How does a small protein hold on to a surface where greasy side chains sit among arginines and histidines? Nonpolar groups gain from being covered, while polar groups pay a price if they lose their water and find no partner. That is the problem posed by this largely helical site on a DUF2563 family protein from Rhodococcus sp. D2-41. Every structure and binding effect we discuss is inferred by computation, and none has been observed in an experiment.

Here is the target, which may be one domain of the protein: MYVDSHRIRLGANRSHETSERLEDAARLLTGPSLPVGSFGGFPAARTAHARLAGAHHRHVGHARTQRDRIVSVADRAVATADGFDAAEEHNHALLRRSLLRR

And here is our starting minibinder, 76 residues long: MSAIELYRREIRDLARRLRKTIRRLKREKRILDEARRSNPDNPEVQAYVRRSKRKLDAVEAILRSVIRDLEEELRA

Modelled complex:
């Protein structure tokens, strides 16, 4: 279906743009952190700092994983659309040849 | 399963995972608020919490914008 192929290609383009925005989010999370001593030695503050540093590291990983997944989805969608278009063109060419031989 | 159906399923799953990430960011903001309350006279802690919350808010804004676009695509 021609309409399906066009929608797939538009979606893939938006997915690549989305992957760039997810990478921007990951970069925001990798900004400099305060040294542990910045919390003045308070045990609860040190625990919060350590938890935040760990959480930021995990979120960077999650954002980059989603970036990679959406690019993969987009690439597979385009490959499928290309295969559909090639098959449709082949069938159209066969029908044209059959009709012209009459 | 058609290529459009596979694509839409993956977009829906992505939106769901991003919403989960937003919930985790909100939990981190609560931890920052606890650190702020526990260190009222420490200007370095106050500044760190303020800066970190701004970072988390900016990330959340990006994620919500992406989710909005994904959900709009699903409705098209």

The starting design cannot be placed on the target with confidence. Each new design makes replacements in the binder and is compared with the best so far, which we call the template.

With T21I, R24G and L32I applied to the first helix, binding is presumably enhanced. A pose emerges in which I21 rests against the target's H62, I32 meets its L52, and G24 just grazes its H59. Losing a hydroxyl and a long cationic side chain may make this face easier to bury, but we cannot divide the credit. All three replacements enter the template.

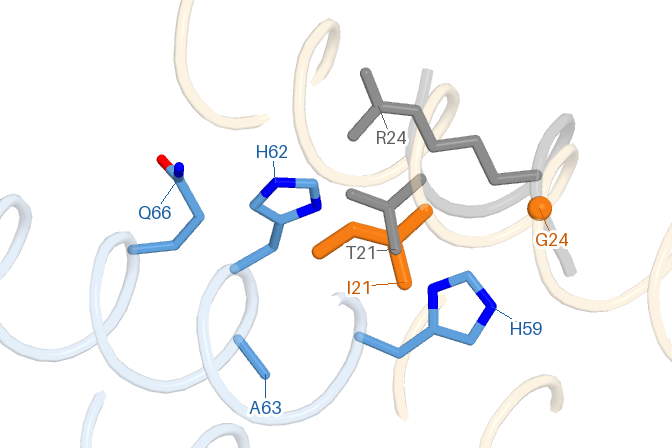
T21I and R24G near the target's H59, H62, A63 and Q66, with old side chains gray, new ones orange and target residues blue. Only one of the repeated predictions is pictured each time, with dashes for its possible hydrogen bonds; the description keeps to bonds found in a majority of the models.

The V45A variant's predicted binding parallels the template's. On the second helix, valine brushes the target's S38 and F39, whereas alanine lies against its F42. One small nonpolar contact seems as useful as another, and we keep valine.

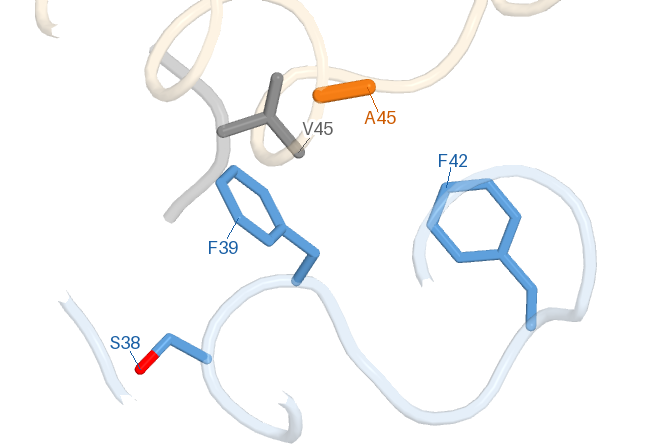
V45A beside the target's S38, F39 and F42.

For the binder carrying A3M, L14Y and R17W, the computed association is disfavored relative to the template. Originally A3 touches the target's T80, L14 its Q66 and I70, and R17 its Q66. With all three enlarged, no reliable pose remains. Crowding is plausible, though we cannot say where.

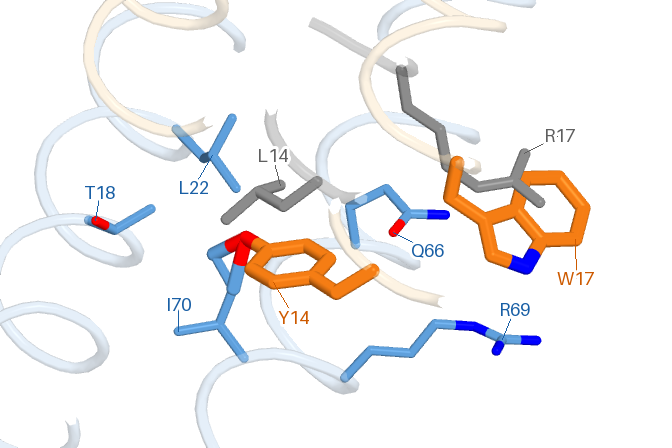
L14Y and R17W with the target's T18, L22, Q66, R69 and I70.

The modelled interaction between the target and the L14K, R17K, V59M variant suffers, and the pose is again uncertain. Lysine puts a charge where L14 covers the target's I70, near its positive R69. Methionine lengthens a side chain already seated against the target's L28 and L29. Either could outweigh the conservative swap at 17.

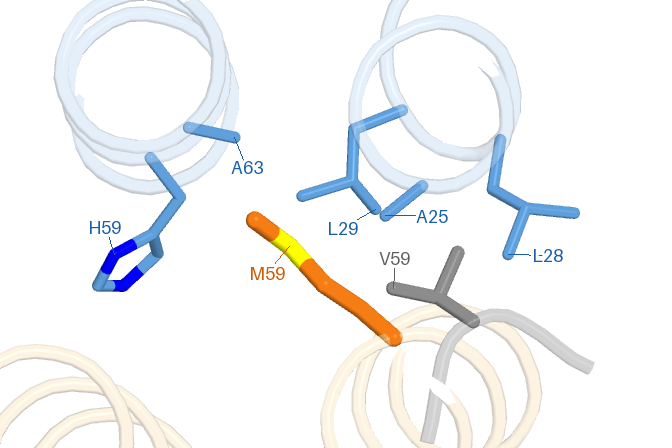
V59M among the target's A25, L28, L29, H59 and A63.

With L18M and V66L applied, binding is presumably reduced. In the template, L18 lies against the target's L22 and Q66, and V66 against its R21. Both replacements stay nonpolar, yet the placement becomes unreliable, which suggests that shape matters here as well as greasiness.

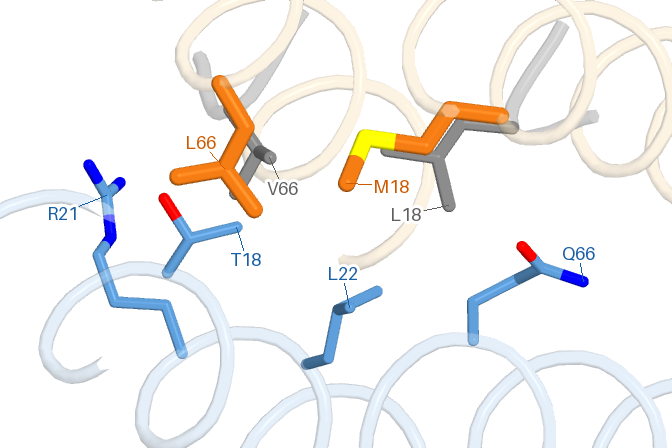
V66L and L18M near the target's T18, R21, L22 and Q66.

The I21R, A58E variant is predicted to underperform the template. Arginine replaces the hydrocarbon against the target's H62, and glutamate replaces an alanine that skims its L28. No dependable pose survives, perhaps because these charges would be costly to bury.

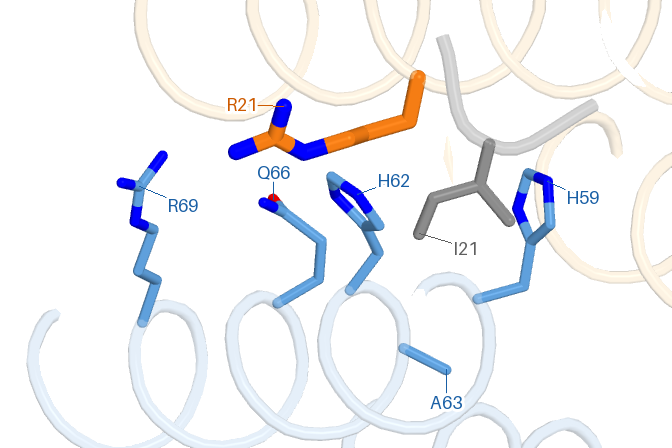
I21R with the target's H59, H62, A63, Q66 and R69.

For the binder carrying L14I alone, the computed association is strongly favored over the template. Leucine contacts the target's Q66 and I70, while isoleucine contacts its R69 and I70. Elsewhere, the binder's I21 gains the target's A63 and the binder's L70 reaches its I70, although Y7 gives up hydrogen bonds to the target's G11 backbone and S15. These side chains are isomers, so moving the branch toward the backbone apparently lets the helices settle better. We carry I14 forward.

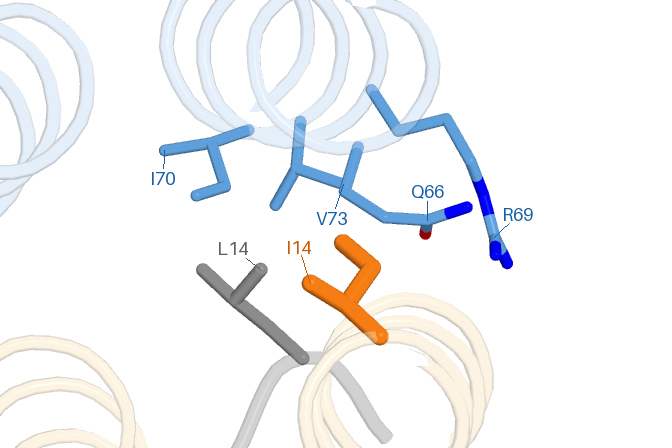
L14I beside the target's Q66, R69, I70 and V73.

The predicted interaction with the I14Q, Y48A, E73M variant suffers. Glutamine still reaches the target's R69 and I70, but brings a polar amide. Alanine loses the tyrosine's contact with target F39 and only brushes L34 and P35. Methionine touches the target's R14 without glutamate's salt bridge, which the binder's D69 takes over. The binder's I21 also leaves target H59 and A63. Lost nonpolar packing is a likely cause, though no replacement is isolated.

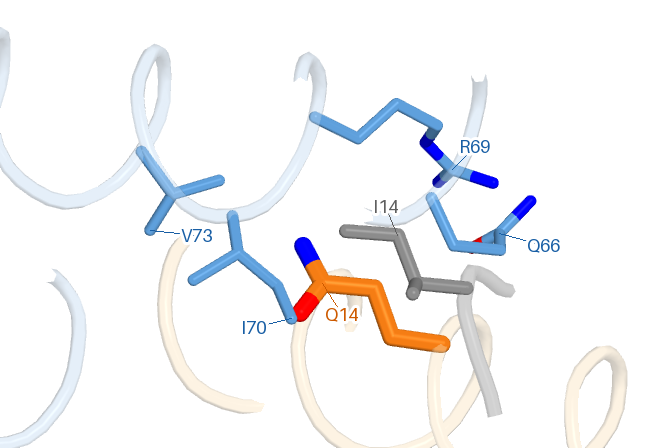
I14Q with the target's Q66, R69, I70 and V73.

With E10M, E28M and V66S applied, binding is presumably maintained. M10 keeps contact with the target's V73 but forfeits salt bridges to R69 and R76. M28 trades hydrogen bonds to target H56 and H59 for packing against H56, and S66 loosens the contact with target T18 and L22. New contacts from the binder's L70 and E73, to target T18 and the S15 backbone respectively, may compensate. The template stands.

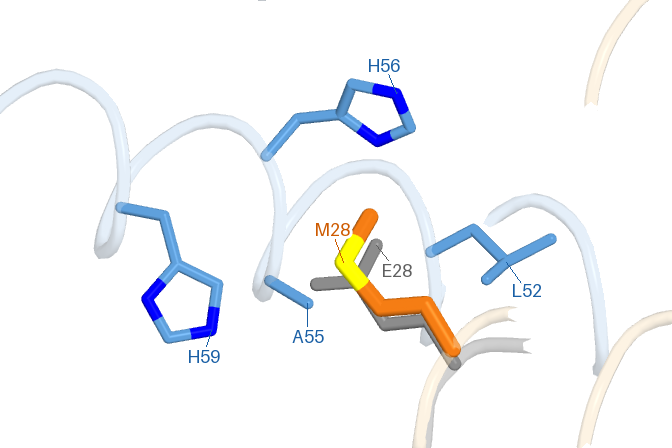
E28M near the target's L52, A55, H56 and H59.

The E10K, L25M, E28Q variant's modelled binding falls far below the template's. M25 still meets the target's H59, and Q28 keeps the hydrogen bonds to its H56 and H59, though it loses A55. The binder's V66 slips off target L22. Most strikingly, K10 replaces the salt bridges with a positive charge near the target's R76. Since the design with neutral M10 holds up, repulsion is the leading suspect.

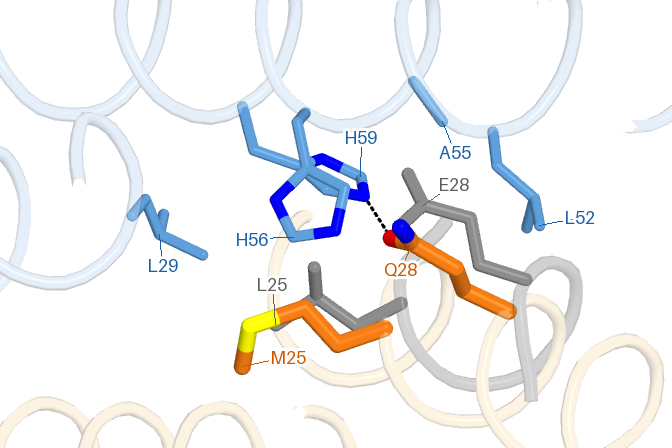
E28Q and L25M with the target's L29, L52, A55, H56 and H59.

For the binder carrying N39F, Y48H and E73K, the computed association is on par with the template. The new loop phenylalanine finds the target's F39 and F42, while histidine shifts from that F39 to P35 and S38. Lysine exchanges the salt bridge to target R14 for hydrogen bonds to the G11 backbone and S15. Gains and losses may cancel, and we adopt none of these.

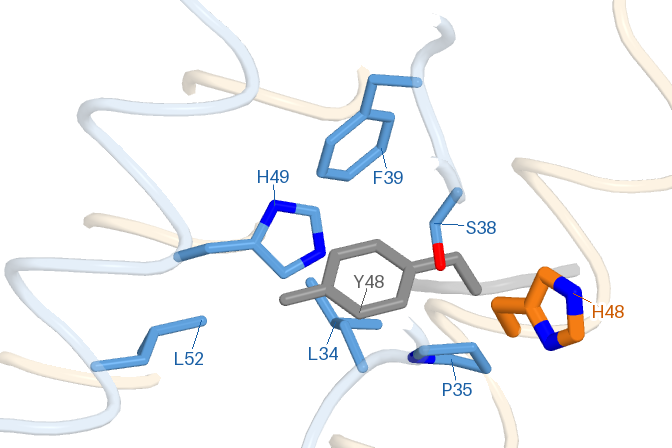
Y48H among the target's L34, P35, S38, F39, H49 and L52.

The interaction with the R51F, S52M variant is predicted to be essentially unaffected. The binder's R51 has no lasting partner in this template, whereas phenylalanine reaches the target's S33. Position 52 swaps a glancing contact with target L34 for equally light ones with L52 and H56. These additions may be too peripheral to matter.

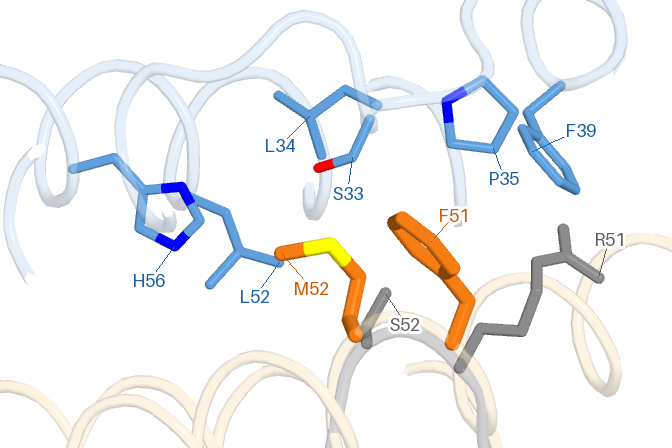
R51F and S52M near the target's S33, L34, P35, F39, L52 and H56.

With I31M and L56F applied, binding is presumably maintained. Methionine reaches the target's R51 and L52, where isoleucine makes no steady contact, and phenylalanine firms up a light touch on its H56. The contacts do not explain why this brings no gain, and the template is unchanged.

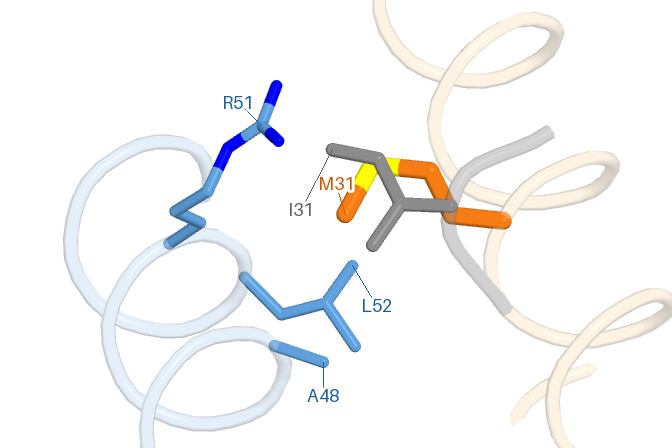
I31M beside the target's A48, R51 and L52.

The I32V, S52V variant's computed binding matches the template's. V32 preserves isoleucine's contact with the target's L52, and V52 joins it there, leaving the serine's faint contact with target L34. That leucine seems to accept either arrangement, so we keep the existing one.

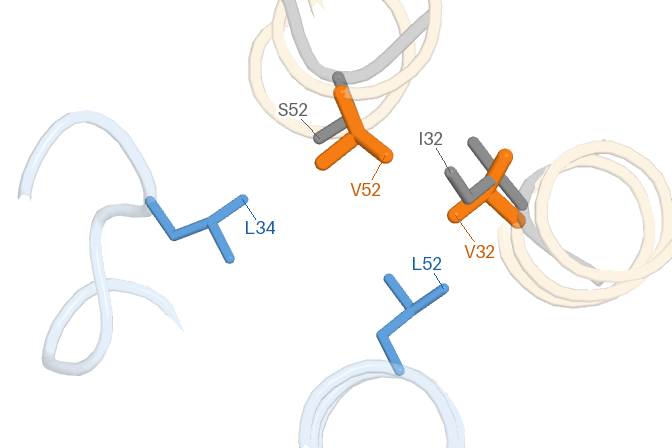
I32V and S52V with the target's L34 and L52.

For the binder carrying Y7M and E28D, the predicted association is favored over the template. Tyrosine contacts only the target's V73, while flexible methionine spreads across V73, R76 and A77. The shorter aspartate keeps target L52 and the hydrogen bond to H59 but releases A55 and H56, and the binder's L56 now settles against that H56. Better nonpolar fit at either site could be responsible. Both replacements join the template.

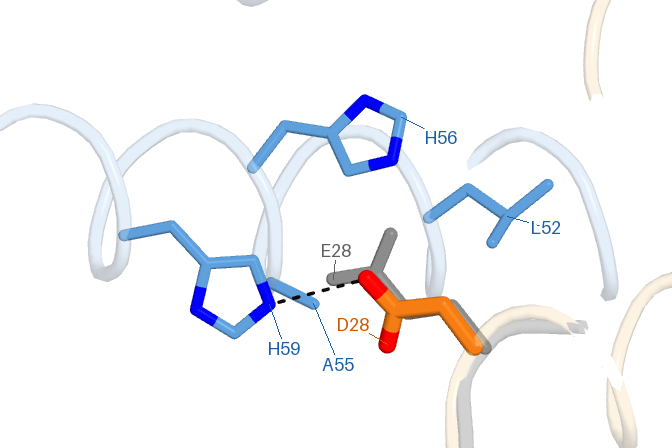
E28D near the target's L52, A55, H56 and H59.

The modelled interaction with the R17K, N39Y, D69E variant is about the same as the template's. Lysine, like arginine, touches the target's Q66 and sits near its positive R69. Tyrosine turns a light contact with target F42, A44 and A45 into a fuller one, with a hydrogen bond to the A44 backbone. Glutamate preserves the salt bridge to target R21 and adds a hydrogen bond to T18. The charges are unchanged, and the extra contacts earn no place in the template.

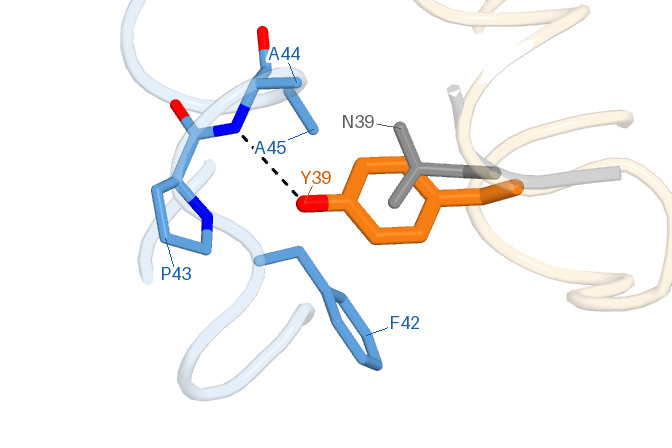
N39Y with the target's F42, P43, A44 and A45.

With A35L applied, binding is presumably maintained. Alanine only grazes the target's A48, whereas leucine covers A45 and A48, but the binder's I31 loses its own contact with A48. One side chain seems simply to take over from another, so alanine stays.

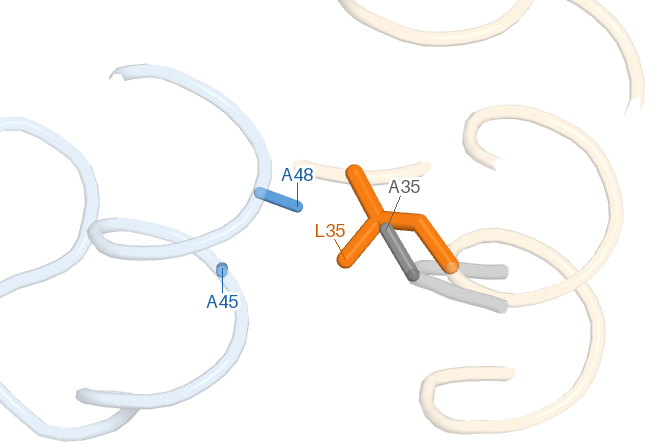
A35L beside the target's A45 and A48.

The variant with N39Y alone is predicted to bind much as the template does. Tyrosine again improves on asparagine's light contact with the target's F42, A44 and A45, and hydrogen bonds to the A44 backbone. Meanwhile the binder's Y48 loses packing against target H49, which may offset the gain. We keep asparagine.

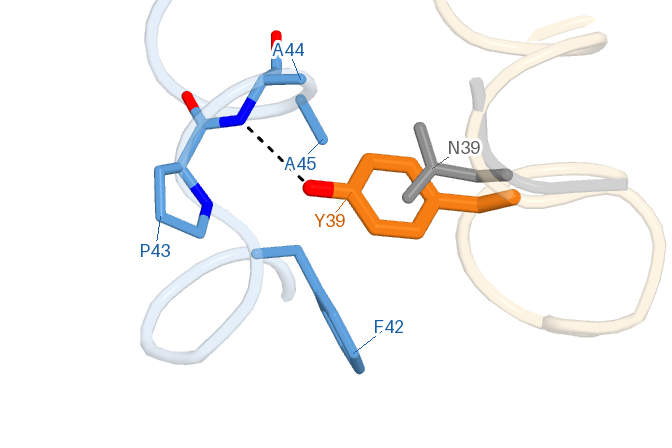
N39Y near the target's F42, P43, A44 and A45.

The best design therefore carries Y7M, L14I, T21I, R24G, E28D and L32I. It has a confidently modelled interface and is predicted to bind far better than the start.

Its sequence is: MSAIELMRREIRDIARRLRKIIRGLKRDKRIIDEARRSNPDNPEVQAYVRRSKRKLDAVEAILRSVIRDLEEELRA

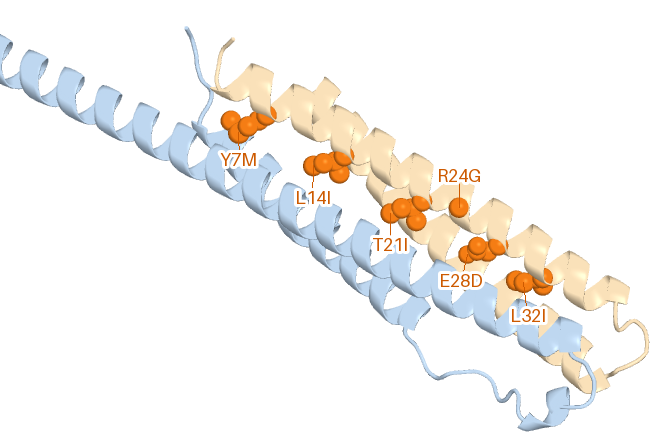
The whole final complex, with the target pale blue, the binder pale orange and side chains that differ from the start as orange spheres.

So what does this target want? The predictions favor a well-fitted nonpolar stripe along the binder's first helix: M7 over target V73, R76 and A77, I14 against R69 and I70, I21 against H59, H62 and A63, and a branched side chain at 32 against L52. Isoleucine at 14 has the clearest support, because it is tested alone. The second helix adds Y48 against target F39, V59 against L28 and L29, and V66 against T18 and L22.

Around that core, the modelled interface pairs acids with the target's arginines: E10 with R69 and R76, D13 with R69, E34 with R51, D69 with R21 and E73 with R14. The binder's D28 hydrogen bonds to target H59. Some of these pairings appear dispensable when other contacts compensate.

Although the evidence comes from combined replacements, the predictions argue against a positive charge at binder position 10, polar or bulky groups at 14, arginine at 21, and lengthening the side chains at 18, 59 and 66. Extra contacts at 35, 39, 51 and 52 bring no computed advantage. What the predictions favor is a close fit along the central stripe, more than a larger footprint.